Designing a minibinder against a periplasmic substrate-binding protein

A loop tyrosine stands out at this site on a substrate-binding periplasmic protein from Gammaproteobacteria. It begins a stretch of exposed backbone that leads toward a largely nonpolar surface lined by helices. The structures and binding outcomes described here were all computed, not measured.

Target sequence: LPSSRALYGVRSGDYDIALSAWYEPARSLYGQFSRAYLSNRIRLLQRKGRGIEFSRLSDLRPYRIAVVRDYAYAPEFDRDSRLQKVNVTSFANAARMLEAGRVDLAVEDELALGVAFKGELADLRDKLEVLPIPLGENGLHLLVSLRNPRHDEIVEGFDLAIRGMRDDGSYQRLLERYGAR

Starting 64-residue binder: MSRLRLRRRRDGDNIIFVIESPTLIIVVVARDVPSRDAVSALFERAAERFVLPIDPEARRRRRR

The binder's third strand ran alongside target Y15 to L19, and its first helix lay over target F158, M165 and Y178. Each variant was made from, and compared with, the best design so far.

The first variant was V27L/R31Y/V39L. Binder V27 had touched target A6, Y15 and A18, R31 had bonded to target Y71 and E108, and V39 had met target L19. The combination was predicted to be severely damaging. No reliable placement emerged, leaving both crowding and the lost salt bridge as possible causes.

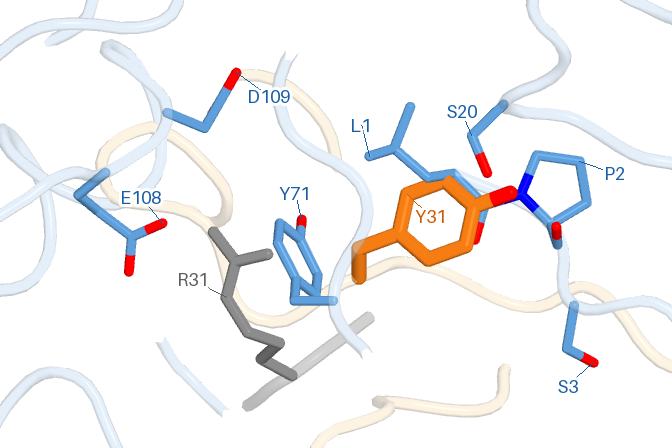
R31Y overlaid on the earlier pose near target Y71 and E108, with the old side chain gray, the new one orange and target residues blue. Each close-up shows one of several predicted models, with close polar atoms joined by dashes; a bond that most other predictions lack is treated as absent in the text.

D11L/R31I/R62A replaced binder residues that had hydrogen-bonded to target S3, Y71 and G13, respectively. It was expected to reduce affinity sharply. The model could not settle on a complex, perhaps because nonpolar side chains could sustain neither those bonds nor the arginines' salt bridges.

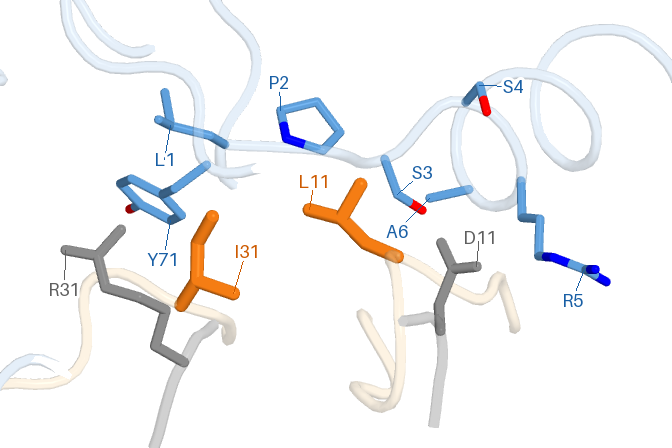
R31I and D11L overlaid on the earlier pose, near target S3 and Y71.

In P34M/V39W, the old proline had rested on target V115 and the valine on target L19. This variant was predicted to bind much worse. Its position was uncertain, though tryptophan may have been too bulky for the valine's space.

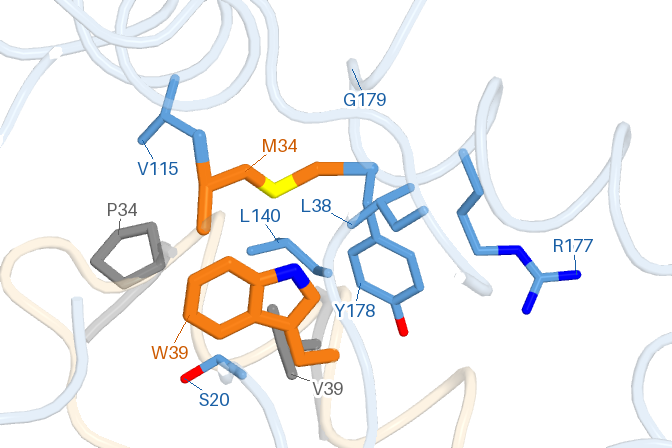
V39W and P34M, with target S20, L38 and V115.

P34K/A46T/R62Y changed that same proline, an alanine facing target F158 and I162, and the arginine paired with target D16. The set was predicted to be deleterious. Without a dependable structure, no single swap could be blamed, although threonine would bring a hydroxyl to a greasy patch.

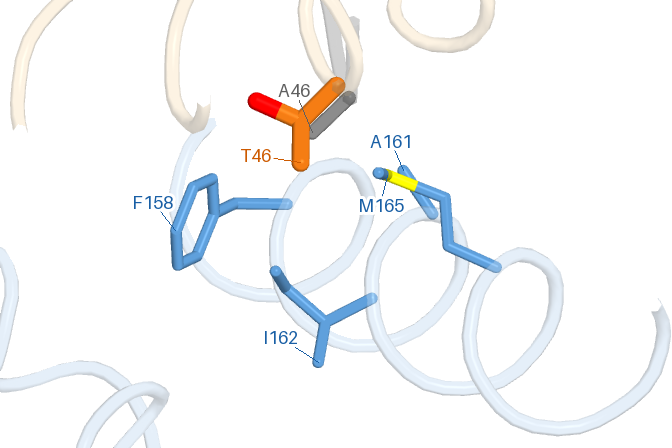
A46T beside target F158 and I162.

Next came L24R/A46V, at a leucine touching target D16 and the alanine over target F158 and I162. The pair was predicted to be neutral and was not kept. The binder shifted, R24 only grazed D16, and V46 additionally reached target M165. Contacts gained and lost elsewhere may have balanced out.

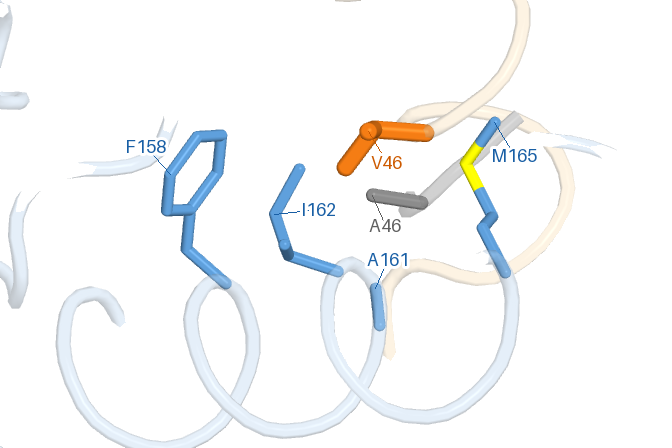
A46V among target F158, I162 and M165.

R49L/R62Q replaced arginines that had formed salt bridges with target D168 and D16, respectively. It was predicted to be harmful. L49 still lay against target A161 and M165 but lost the bonds to target D168 and S170, while Q62 found no lasting partner. The charged tips had probably been useful.

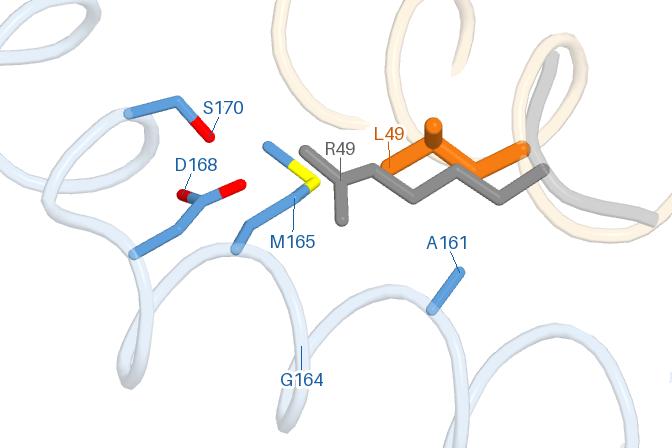
R49L near target M165, D168 and S170.

R45H/A46L altered neighbors that had covered target M165 and L174 (R45) and target F158 and I162 (A46). The variant was predicted to bind worse. L46 added M165, but H45 lost L174, and the binder moved, giving up contacts at its V39, A41 and L42. Leucine may have wedged the helix away.

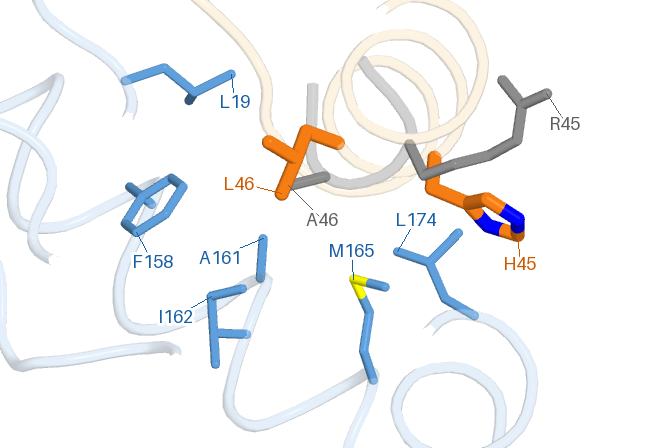
A46L and R45H, with target F158, M165 and L174.

In I26Y/L42P, the isoleucine had lain on target I17 and L19, and the leucine among target Y37, L38, Y171 and L174. A large loss of affinity was expected. No trustworthy complex resulted. Proline lacks the backbone hydrogen a helix needs, making it a plausible culprit.

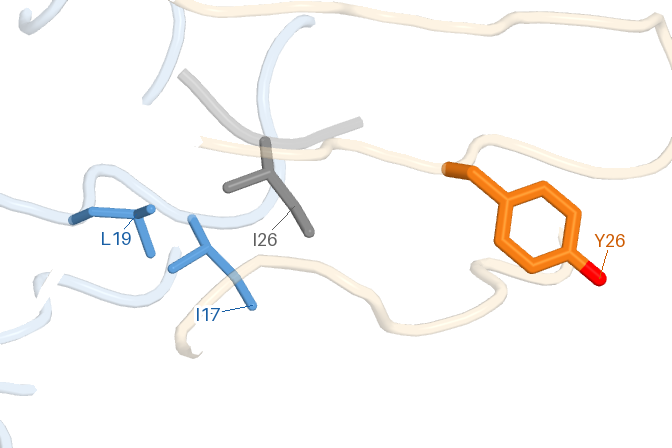
I26Y overlaid on the earlier pose, beside target I17 and L19.

D11R/A38M/F50K changed the partner of target S3, an alanine facing target L111 and Y178, and a ring covering target G157, F158 and A161. It was predicted to be highly deleterious. The binding arrangement was unresolved, but a charged lysine would poorly suit the ring's nonpolar seat.

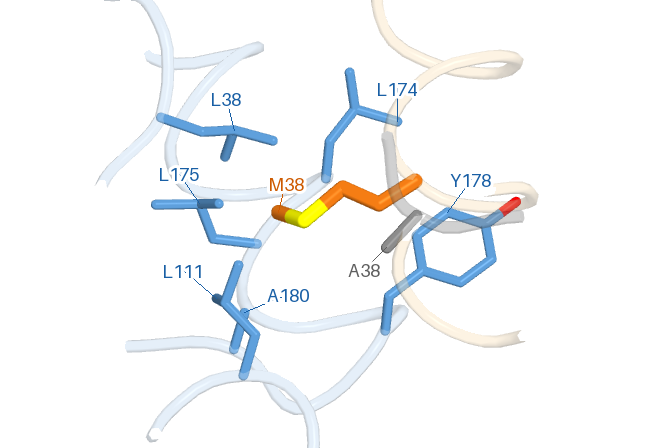
A38M near target L111, L175 and Y178.

V27E/V33G replaced the valine that touched target A6, Y15 and A18 and shared backbone bonds with target I17 and L19, along with a loop valine lacking steady contacts. It was expected to enhance affinity and became the best design so far. The strand slid by two residues: E27 now paired through its backbone with target D16 and I17, and binder V29 inherited V27's role. Glutamate may have favored this register by avoiding the nonpolar spot, while G33, still without a partner, may have loosened the loop.

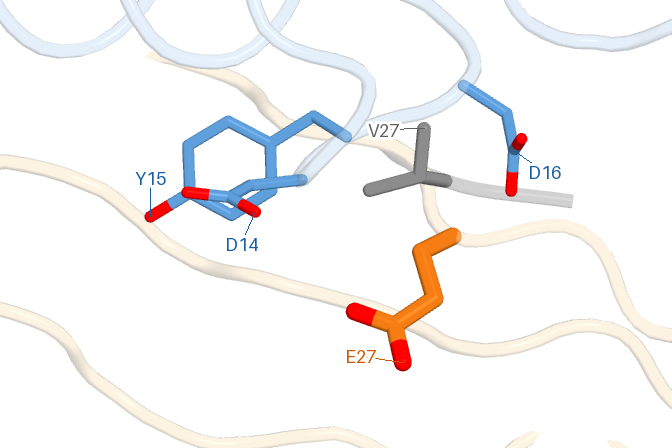
V27E near target D14, Y15 and D16, with the old binder overlaid on the new pose.

On this new background came D11N/V29Y. The aspartate had bonded to target R5 and Y15, and the valine had sat against target A6, Y15 and A18. The pair was predicted to be very harmful. N11 lost its partners, and Y29 touched target R5, A6 and Y15 but lacked the backbone bonds to target I17 and L19. Its ring may have pried the strands apart.

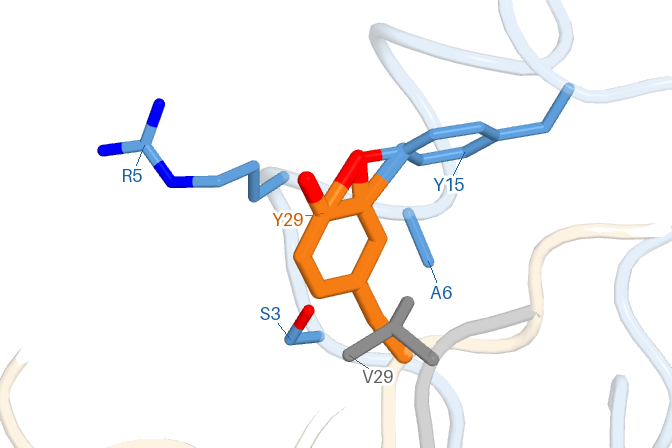
V29Y near target R5, A6 and Y15, with the old binder overlaid on the new pose.

T23S/D32P/A38F changed two loop residues without steady contacts and the alanine facing target L111 and Y178. It was predicted to be strongly advantageous, and all three swaps were carried forward. F38 kept the alanine's partners and also reached target L38, L174 and L175, apparently filling a nonpolar hollow. P32 met target Y71 and may have stiffened the loop, while S23 stayed free. The credit could not be divided among them.

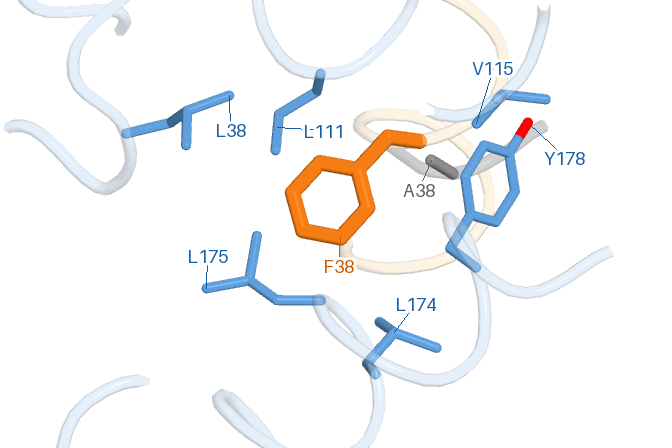
A38F among target L38, L111, L174, L175 and Y178.

L24Q/R31V followed, at a leucine now resting on target R150 and an arginine that merely brushed target S3, S20, D70 and A72. It was expected to reduce affinity. Q24 hydrogen-bonded to target N148 instead, V31 made only glancing contact, and binder F43 and I54 lost packing. The new bond probably did not repay those losses.

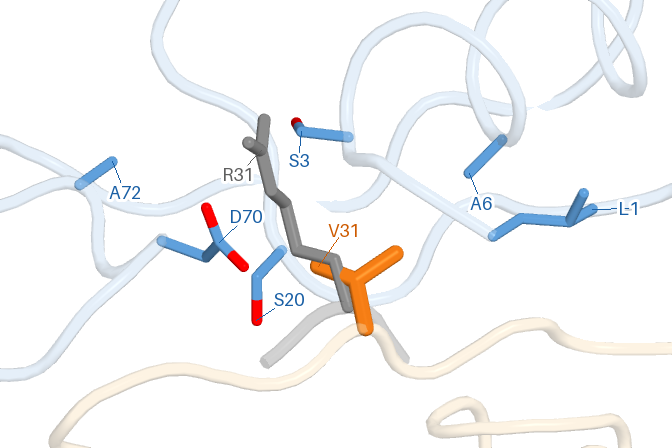
R31V near target L1, S3 and A6.

In R36Q/R45E, the first arginine had no steady partner, and the second lay on target M165 near the like charge of target R177. The variant was predicted to bind far worse. Q36 grazed target L19, and E45 kept M165 and bonded to target S170. Binder F50 and P56 lost some contacts, but the local changes did not explain so large a drop.

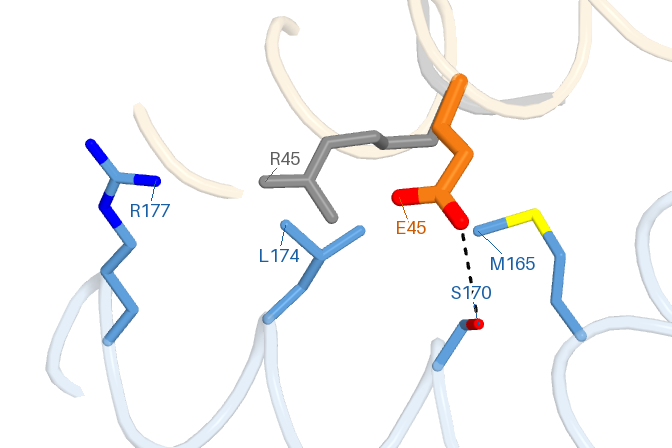
R45E with target M165, S170 and R177.

D13R/R31P/R45E repeated that last swap while changing an aspartate near target D70 and the loosely engaged R31. The set was predicted to be tolerated, with no clear gain, and was not kept. R13 formed a salt bridge with D70 but approached the like-charged target R69, P31 skimmed target A6, and E45 stayed on target M165. Thus either R36Q drove the previous result or the companion swaps here offset a cost of R45E.

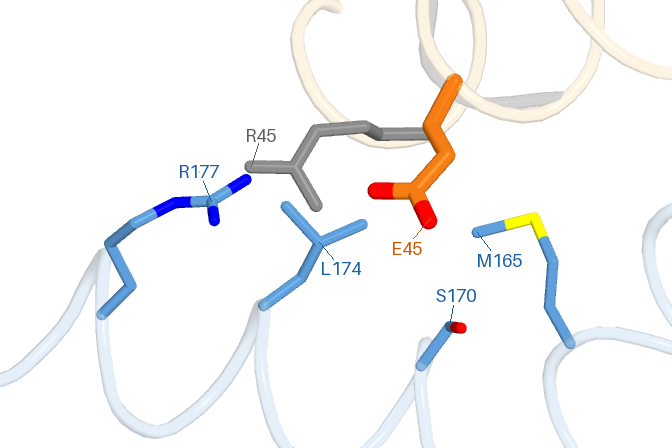
R45E beside target M165, S170, L174 and R177.

P34K/L42Y replaced a proline nestled against target Y71, Y73 and D109 and a leucine among target Y37, I162, M165, Y171 and L174. It was predicted to be heavily damaging. K34 lost the proline's partners. Y42 hydrogen-bonded to the backbone of target Y171 and L175, but binder F38 lost target L174 and P32 lost target Y71. The tyrosine may have crowded its neighbor while the loop came loose.

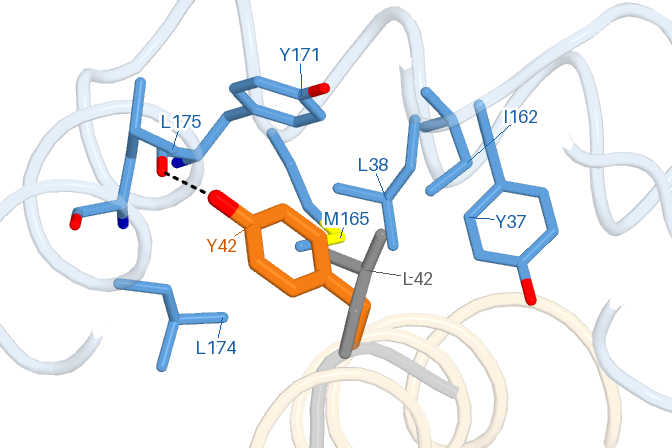
L42Y among target Y37, M165, Y171 and L175.

N14P/I26V/F50L changed an unengaged strand residue, an isoleucine on target I17, and the ring spanning target I154, G157, F158 and A161. Affinity was expected to fall steeply. V26 kept I17, but L50 retained only G157. Leucine probably could not cover that broad surface, and P14, though away from the target, may have distorted its strand.

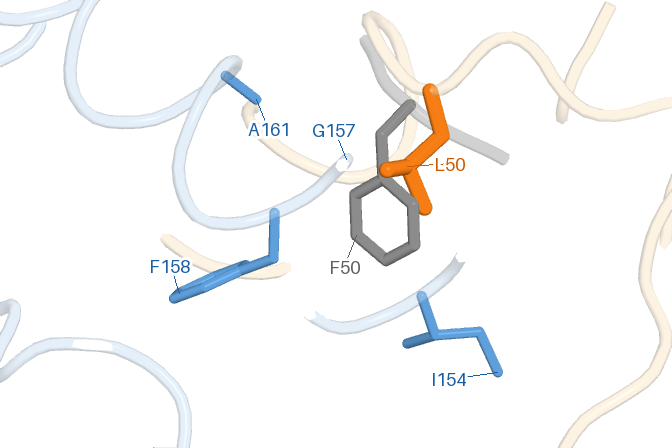
F50L with target I154, G157, F158 and A161.

V28P/V29I altered the valine on target I17 and L19 and its neighbor, whose backbone paired with those same residues. It was predicted to be strongly deleterious. The binder moved, and neither new residue held a steady contact. Proline likely disrupted the strand, so isoleucine's own effect remained unknown.

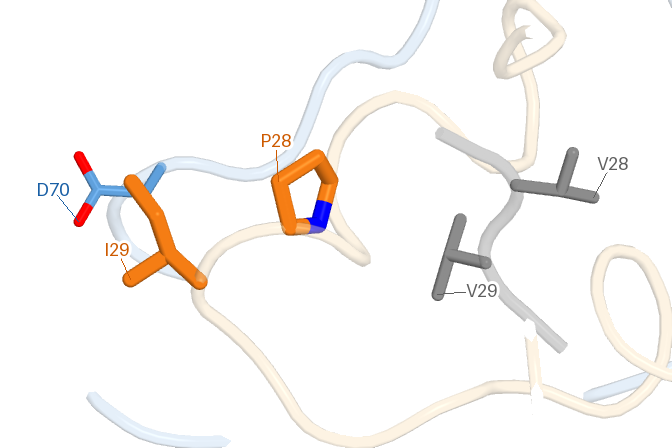
V29I and V28P with target D70, the old binder overlaid on the new pose.

The best design overall carried T23S/V27E/D32P/V33G/A38F and was predicted to bind far better than the start, with a confidently modelled interface.

Final sequence: MSRLRLRRRRDGDNIIFVIESPSLIIEVVARPGPSRDFVSALFERAAERFVLPIDPEARRRRRR

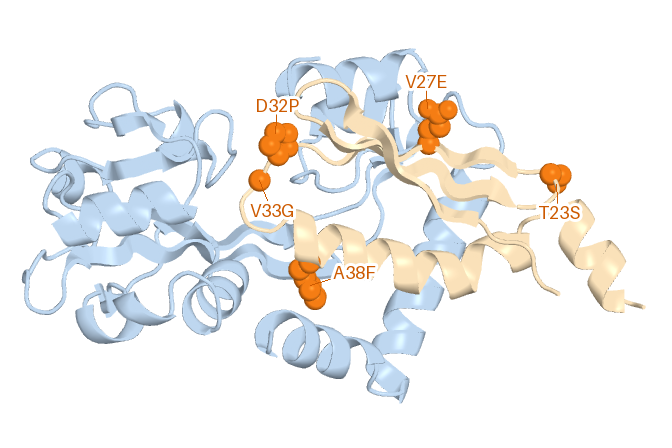
The final complex, with the target pale blue, the binder pale orange and side chains that differ from the start as orange spheres.

The predictions favor a binder whose strand pairs with the backbone of target D16, I17 and L19, with glutamate at binder position 27 and compact nonpolar residues at 26, 28 and 29. On the helix, they favor phenylalanine at 38 for the hollow around target L111, L175 and Y178, leucine at 42 beside target Y171, phenylalanines at 43 and 50 around target F158, and alanine or valine at 46. At the edges, they favor arginine at 49 for target D168, aspartate at 11 for target Y15, and loop prolines at 32 and 34 against target Y71.

Because the swaps came in groups, the cautions are inferences. The predictions argue against new prolines within the binder's strands or helix, tyrosine at 29 or 42, a smaller or charged residue at 50, and trading nonpolar packing for an isolated hydrogen bond.